# Reading a nanobody interface on a MoaD/ThiS family protein, mutation by mutation

How does a binder grip a surface that is greasy in one place, charged in another and polar at its edge? This site poses that problem. Exposed aromatic and aliphatic side chains lie near a lysine, and beside them runs a loop of prolines and serine that offers mostly small polar groups and backbone. A good binder has to match each patch with the right chemistry, without crowding any of them.

The target is a MoaD/ThiS family protein from Bacteroidota, and the binder is a nanobody. Structures and outcomes alike are computed, by comparing how a structure prediction model judges each interface; nothing here is measured. Residues are numbered sequentially along each chain.

Target sequence: MKIHVYARLKDYFQPEFEVAGEHVRNTDELKALLLTLNDKAGEILSSCRFAVEEGFIDNEFKLNEYDTVVIIPPSSGG

Starting nanobody: QVQLQESGGGLVQAGGSLRLSCAASGSIDSIDEMGWYRQAPGKEREFVAGILTSGFTHYADSVKGRFTISRDNDTVYLQMNSLKPEDTAVYYCAANTGADFDDEESYDYWGQGTQVTVSS

This is the structural model for those sequences.
Amino acid sequence: MKIHVYARLKDYFQPEFEVAGEHVRNTDELKALLLTLNDKAGEILSSCRFAVEEGFIDNEFKLNEYDTVVIIPPSSGG
Amino acid sequence: QVQLQESGGGLVQAGGSLRLSCAASGSIDSIDEMGWYRQAPGKEREFVAGILTSGFTHYADSVKGRFTISRDNDTVYLQMNSLKPEDTAVYYCAANTGADFDDEESYDYWGQGTQVTVSS
Repeated sequence: MKIHVYARLKDYFQPEFEVAGEHVRNTDELKALLLTLNDKAGEILSSCRFAVEEGFIDNEFKLNEYDTVVIIPPSSGG
Repeated sequence: QVQLQESGGGLVQAGGSLRLSCAASGSIDSIDEMGWYRQAPGKEREFVAGILTSGFTHYADSVKGRFTISRDNDTVYLQMNSLKPEDTAVYYCAANTGADFDDEESYDYWGQGTQVTVSS
């Protein structure tokens, strides 16, 4: 599973990287996996939007190990 | 440090098509998103379309299915089909180091604008 992160998420992760996605079926499980990579990202990950080729997704969307996931943090408001 | 140059605007009859281009130059390595906003006379500037470095695209509801944003290297295109008089506006290219399509204030760089006029 390929991951692209943007904006302030680049303070926590590389801009582009791969994860072992065979057990990642939804965005909650993806967040949990990402927290194992950087345990300081919990607050920012809780407010991110997730997207795949089809568009923005929620936790009801079923991910597969070959998806590319784009993760977009909220605007800083400023 | 980033310059944006729009082109491709003009006058077209309703139902017609135009293709806008936005060339980016300068210190472009940190740009995560490029996109288009538009401003009609007497109205506030509104989001039209954006594209991320990953290729992910997002559109305003008013243009979905008619407009297509694409990127080729440092140039972003907006293909506008089935144009309506309501699409008449100045179209601005914009770029930012974030990925917040709907937040005009998060955009760091703006072009000068290109006029699109759709006659009925």

In the starting model, the binder's Asp32 (CDR1) meets the target's Lys10 and Tyr6. Leu52, Thr53, Ser54, Phe56 and His58 (CDR2) cover His4, Tyr6, Ile72 and the area around the target's own Phe56. Ala99, Asp100, Phe101 and Asp103 (CDR3) reach from Tyr6 to Ser75. Each trial below changes the baseline, meaning the best design so far.

## L52I/T53V

How would you characterise the impact of L52I/T53V, two neighbouring CDR2 mutations, on the bound state? It is predicted to be destabilised, so the baseline stays. Leu52 packs against the target's Tyr6 and Ile72, while Thr53 hydrogen-bonds to Tyr6. With the mutations, the model settles on no reliable pose. Valine cannot make thronine's side-chain hydrogen bond, which may contribute.

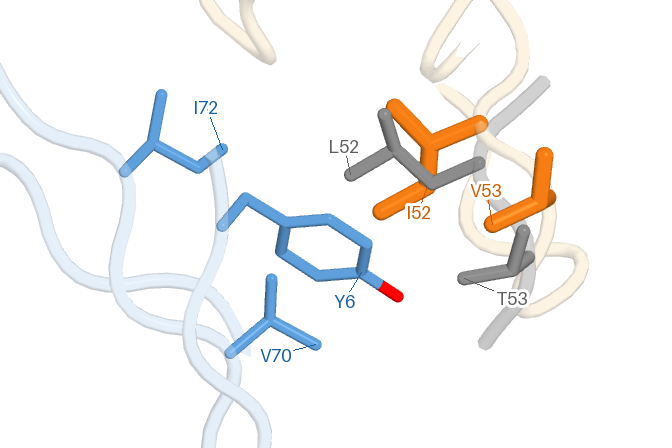
Close-up of L52I/T53V near the target's Tyr6, Val70 and Ile72, with the old side chains gray, the new ones orange and the target's residues blue. Throughout, dashed lines are the polar contacts of just the one model drawn; the text counts only contacts that most of the models share.

## E33L/D100Q

Does E33L in CDR1 with D100Q in CDR3 favour binding or disfavour it? The prediction is that it favours it, and both mutations join the baseline. Asp100 hydrogen-bonds to Ser75, side chain and backbone. Gln100 instead reaches the backbone of Pro73 and still packs on Ser75. Glutamine is longer and uncharged, which probably suits this polar loop. Residue 33 has no steady target contact before or after, so its share is unclear.

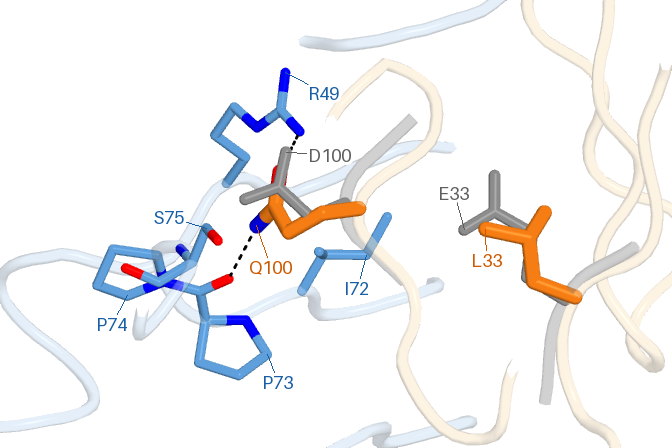
Close-up of E33L/D100Q near the target's Arg49, Ile72, Pro73, Pro74 and Ser75.

## S54L/F56I

Can you tell me whether S54L/F56I, both in CDR2, improves or worsens binding to the target? It is predicted to worsen it greatly, and the baseline stands. Ser54 touches His4 and hydrogen-bonds to Tyr6 through both backbone and side chain; the binder's Phe56 packs on Ala51, Gly55 and the target's Phe56. No dependable pose replaces these contacts. Leucine's lack of a polar group is one likely cost, and the lost aromatic ring another.

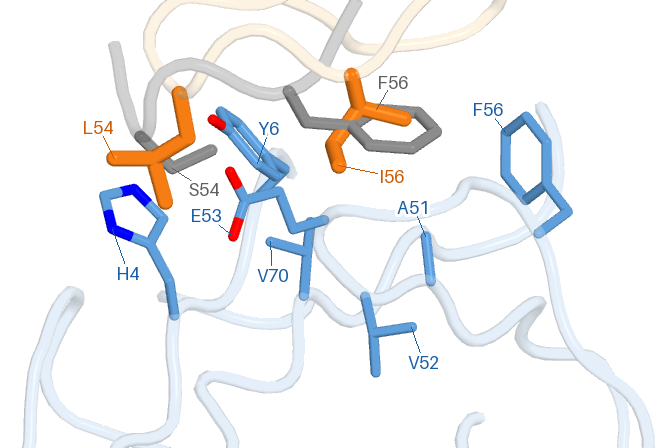
Close-up of S54L/F56I near the target's His4, Tyr6, Ala51, Val52, Glu53, Phe56 and Val70.

## D32G/S54H

Assess whether the D32G/S54H variant, changed in CDR1 and CDR2, is likely to gain or lose affinity for the target. It is likely to lose a great deal, by this prediction, and is not kept. Asp32 forms a salt bridge with Lys10 and packs on Tyr6, beside Ser54's contacts with His4 and Tyr6. Glycine has no side chain to answer the lysine's charge, a plausible reason for the loss, though the new pose is too uncertain to confirm it.

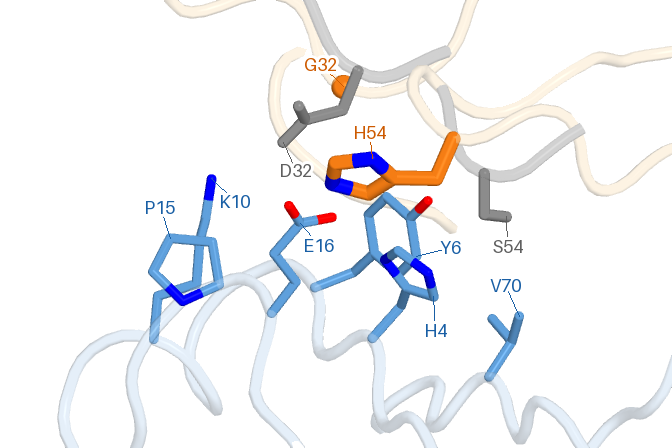
Close-up of D32G/S54H near the target's His4, Tyr6, Lys10, Pro15, Glu16 and Val70.

## F56M/A99F

How would you characterise the impact of F56M in CDR2 and A99F in CDR3 on the bound state? The model expects it to be strongly destabilised, and the baseline is unchanged. The binder's Phe56 lies against Ala51, Gly55 and the target's Phe56, while small Ala99 packs on Tyr6 and Ile72. The mutant's contacts cannot be read with confidence. Methionine is greasy but not aromatic, so hydrophobicity alone may not be enough at 56.

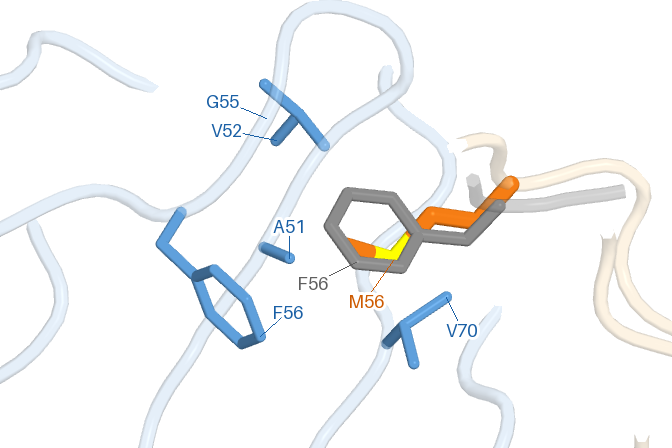
Close-up of F56M near the target's Ala51, Val52, Gly55, Phe56 and Val70.

## S54V/F101D

Does S54V in CDR2 with F101D in CDR3 favour binding or disfavour it? It is predicted to disfavour it heavily, so neither mutation is carried forward. Ser54 has its contacts with His4 and Tyr6; Phe101 makes only light contact with the target's Phe56 and Ile72. The mutant pose is unresolved. Placing a negative charge beside greasy side chains is a likely penalty, but valine's share cannot be separated from it.

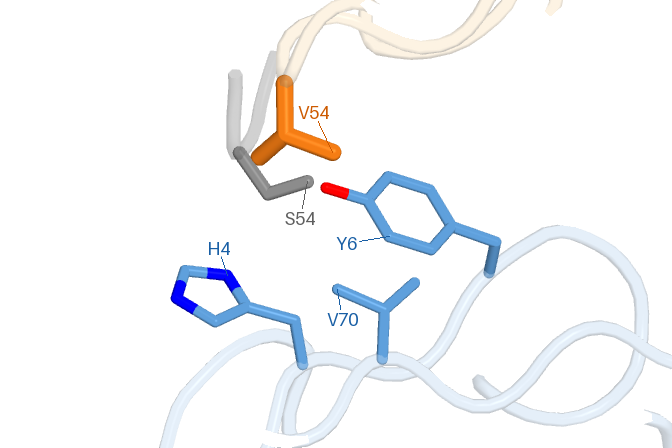
Close-up of S54V near the target's His4, Tyr6 and Val70.

## T53V/F101L

Can you tell me whether T53V in CDR2 with F101L in CDR3 improves or worsens binding to the target? The prediction says it worsens it by a large margin, and the baseline holds. Thr53 gives up its hydrogen bond to Tyr6, and Phe101 its light touch on Phe56 and Ile72; nothing trustworthy takes their place. Valine's lack of a polar group may matter, yet contacts this modest do not fully explain so large a drop.

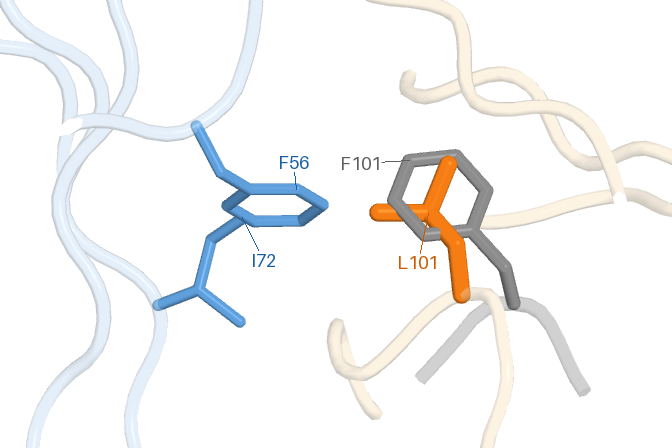
Close-up of F101L near the target's Phe56 and Ile72.

## T53Y/D103N

Assess whether the T53Y/D103N variant, changed in CDR2 and CDR3, is likely to gain or lose affinity for the target. It is likely to lose much of it, according to the model, and is set aside. Thr53 hydrogen-bonds to Tyr6 and Asp103 to Ser75. Tyrosine is far bulkier than threonine and may not fit, while asparagine removes a charge. Without a clear pose, the two effects cannot be told apart.

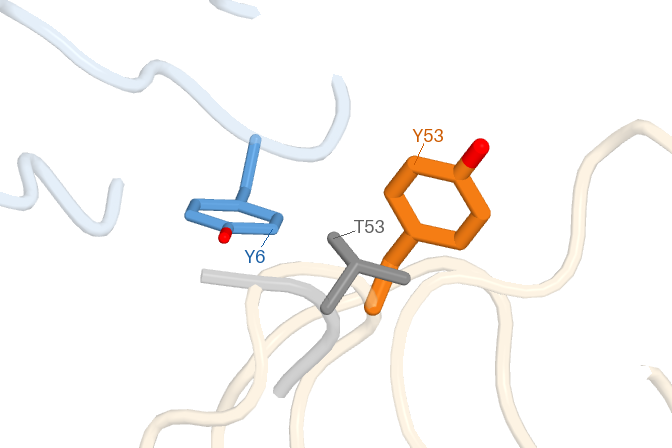
Close-up of T53Y near the target's Tyr6.

## D32V/T53M

How would you characterise the impact of D32V in CDR1 and T53M in CDR2 on the bound state? It is predicted to be strongly destabilised, and the baseline remains. Asp32's salt bridge with Lys10 and Thr53's hydrogen bond to Tyr6 both depend on polar side chains, and both replacements are greasy. An unpaired lysine charge is a reasonable explanation, though the modelled pose is again too uncertain to test it.

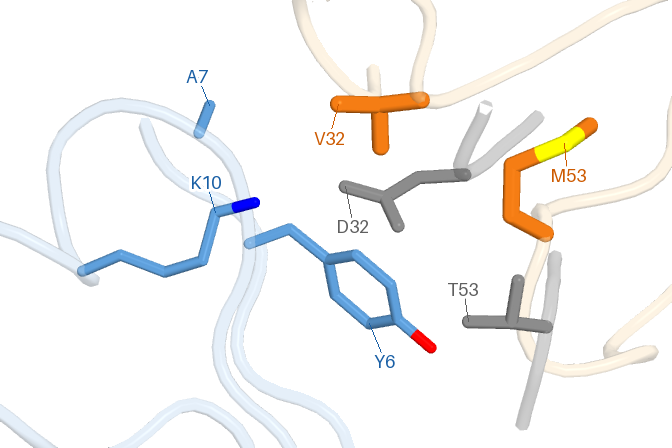
Close-up of D32V/T53M near the target's Tyr6, Ala7 and Lys10.

## L52Q/S54T

Does L52Q/S54T, both in CDR2, favour binding or disfavour it? It is predicted to disfavour it strongly, so the baseline keeps Leu52 and Ser54. Leu52 packs on Tyr6, and Ser54 contacts both His4 and Tyr6. Glutamine puts a polar group where a greasy one sat, a likely cost. Threonine keeps serine's hydroxyl but adds bulk; whether that hurts is hidden by the pairing and the unsettled pose.

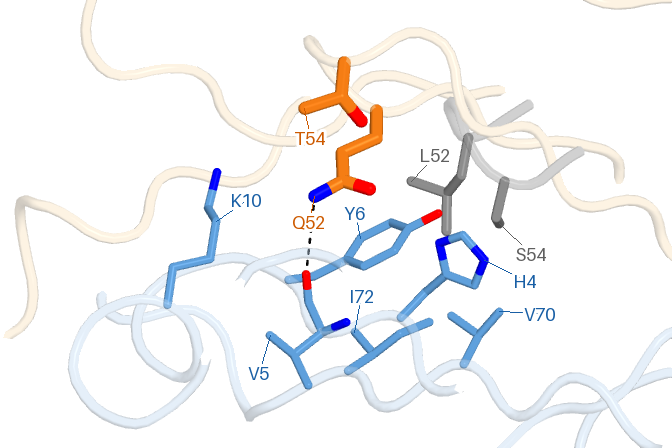
Close-up of L52Q/S54T near the target's His4, Val5, Tyr6, Lys10, Val70 and Ile72.

## S54G/T97S

Can you tell me whether S54G in CDR2 with T97S in CDR3 improves or worsens binding to the target? It is predicted to improve it, and both mutations enter the baseline. Gly54 loses the contact with His4 and the side-chain hydrogen bond but keeps its backbone hydrogen bond to Tyr6. Ser97 only grazes Ala7. Elsewhere, Asp32 gains a hydrogen bond to Ala7's backbone, the binder's Phe56 reaches Val70 and Gln100 reaches Ile72, while Thr53 loses its bond to Tyr6. Less bulk at 54 may let the surfaces sit closer.

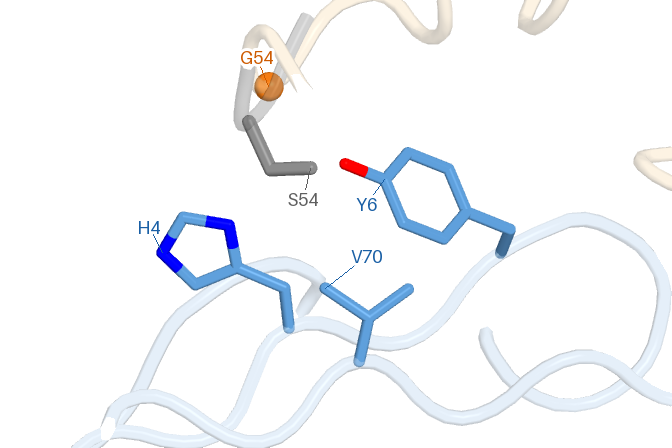
Close-up of S54G near the target's His4, Tyr6 and Val70.

## L52I/Q100Y

Assess whether the L52I/Q100Y variant, changed in CDR2 and CDR3, is likely to gain or lose affinity for the target. A large loss is likely, on this prediction, and the baseline stays. Leu52 packs on Tyr6; Gln100 hydrogen-bonds to Arg49 and to Pro73's backbone, and packs on Ile72 and Ser75. Tyrosine is bulkier and lacks glutamine's amide, which may cost those bonds, but no firm pose shows what it does instead.

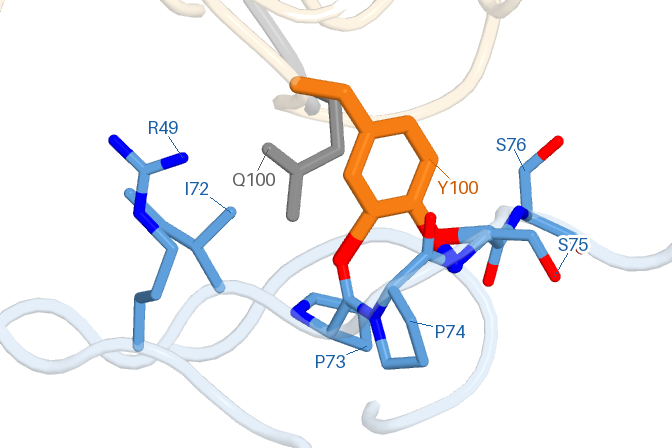
Close-up of Q100Y near the target's Arg49, Ile72, Pro73, Pro74, Ser75 and Ser76.

## G98S/D102E

How would you characterise the impact of G98S/D102E, both in CDR3, on the bound state? It is predicted to be strongly stabilised, and both mutations are carried forward. The contacts do not explain why. Ser98 brushes Ala7 and Ile72 where Gly98 brushed Ala7 alone; Glu102 drops a faint contact with Arg49, and Gln100 loses its links to Arg49 and Ile72. The gain may lie in the loop itself, but that is only a guess.

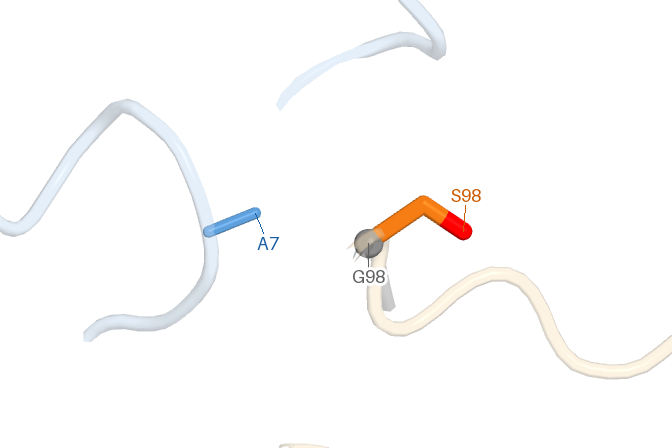
Close-up of G98S near the target's Ala7.

## L52I/A99Y

Does L52I in CDR2 with A99Y in CDR3 favour binding or disfavour it? It is predicted to disfavour it strongly, and neither mutation is kept. Ile52 still packs on Tyr6. Tyr99 contacts Ala7, Ile72, Pro73 and Ser76, and pairs with Pro74 backbone to backbone, but the whole pose shifts. Asp32 leaves Lys10, Tyr6 and Ala7 for a hydrogen bond to Ser76. Tyrosine's bulk probably forces the move, so new contacts come at the price of the salt bridge.

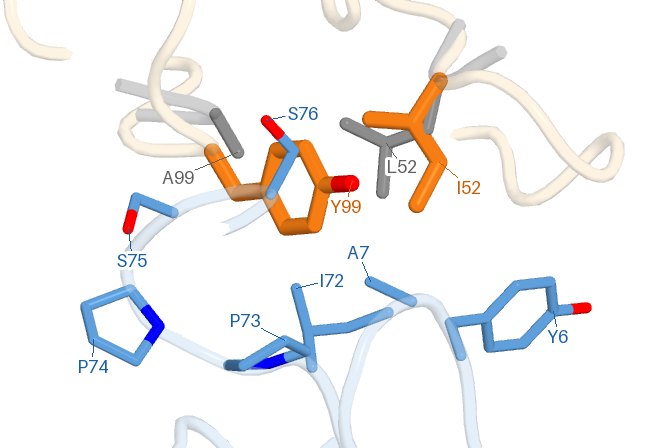
Close-up of L52I/A99Y, with the old binder laid onto the new pose, near the target's Tyr6, Ala7, Ile72, Pro73, Pro74, Ser75 and Ser76.

## S98F/A99D

Can you tell me whether S98F/A99D, adjacent in CDR3, improves or worsens binding to the target? The model predicts that it worsens it greatly, leaving the baseline as it was. Phe98 packs on Tyr6 and Ile72, and Asp99 hydrogen-bonds to Ser76 instead of packing on Tyr6. The pose shifts again: Thr53 regains its bond to Tyr6, but Asp32 loses Ala7's backbone, His58 loses the target's Phe56 and Gln100 loses Pro73's backbone. Bulk at 98 and charge at 99 are both plausible causes.

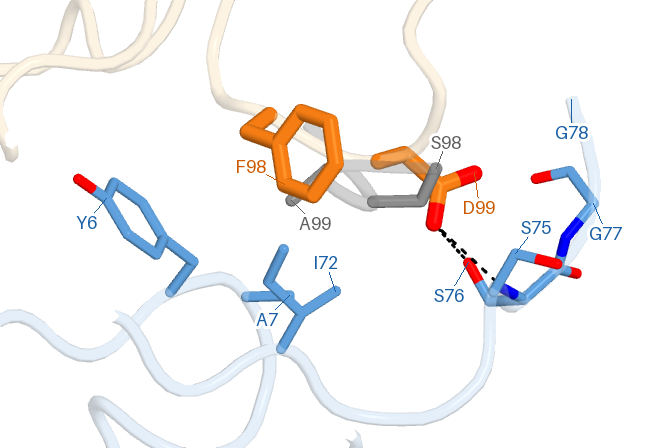
Close-up of S98F/A99D near the target's Tyr6, Ala7, Ile72, Ser75, Ser76, Gly77 and Gly78.

## S98G/Q100D

Assess whether the S98G/Q100D variant, with both changes in CDR3, is likely to gain or lose affinity for the target. It is likely to lose affinity, the model suggests, so Ser98 and Gln100 stay. Asp100 forms a salt bridge with Arg49 and still packs on Ser75, but gives up the hydrogen bond to Pro73's backbone. Aspartate is shorter than glutamine, which may explain that lost reach. Gly98 touches only Ala7, and its share is unknown.

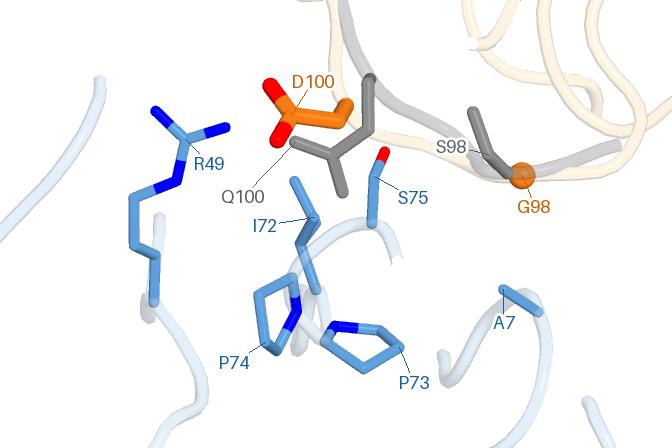
Close-up of S98G/Q100D near the target's Ala7, Arg49, Ile72, Pro73, Pro74 and Ser75.

## The best design

The overall best is the baseline that carries E33L/D100Q, S54G/T97S and G98S/D102E. It is predicted to be far better than the start, with a confidently modelled interface.

Final nanobody: QVQLQESGGGLVQAGGSLRLSCAASGSIDSIDLMGWYRQAPGKEREFVAGILTGGFTHYADSVKGRFTISRDNDTVYLQMNSLKPEDTAVYYCAANSSAQFEDEESYDYWGQGTQVTVSS

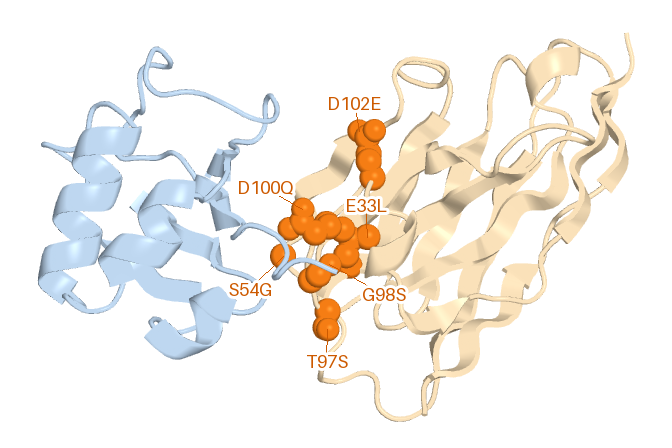
The whole final complex, with the target pale blue, the binder pale orange and the side chains that differ from the start as orange spheres.

## What this target wants from a binder

The mutations were tried in pairs, so these lessons are what the predictions favor, not proof about single residues.

At 32, they favor aspartate, whose negative charge answers Lys10; glycine and valine both appear in losing pairs. At 52, they favor leucine against Tyr6, since isoleucine and glutamine never accompany a gain. At 56, phenylalanine suits the greasy patch around Ala51, Val70 and the target's Phe56, and isoleucine and methionine look like poor substitutes. Phe101 supports that patch, where aspartate and leucine both fare badly.

Other positions reward restraint. At 54, glycine does best, keeping a backbone hydrogen bond to Tyr6, while every larger replacement for serine loses. At 99, alanine fits against Tyr6, and phenylalanine, tyrosine and aspartate do not. At 53, threonine is favored over valine, tyrosine and methionine, although its hydrogen bond to Tyr6 is absent from the final model. Serine at 98 seems preferable to glycine or phenylalanine, for reasons the contacts leave open.

Facing the proline and serine loop, position 100 favors glutamine, neutral and long enough to reach Pro73's backbone. Aspartate does worse there even with a salt bridge to Arg49, and tyrosine also loses. Above all, the predictions warn against adding bulk near Tyr6 or trading away the charge that meets Lys10: new contacts do not help if the pose shifts to make them.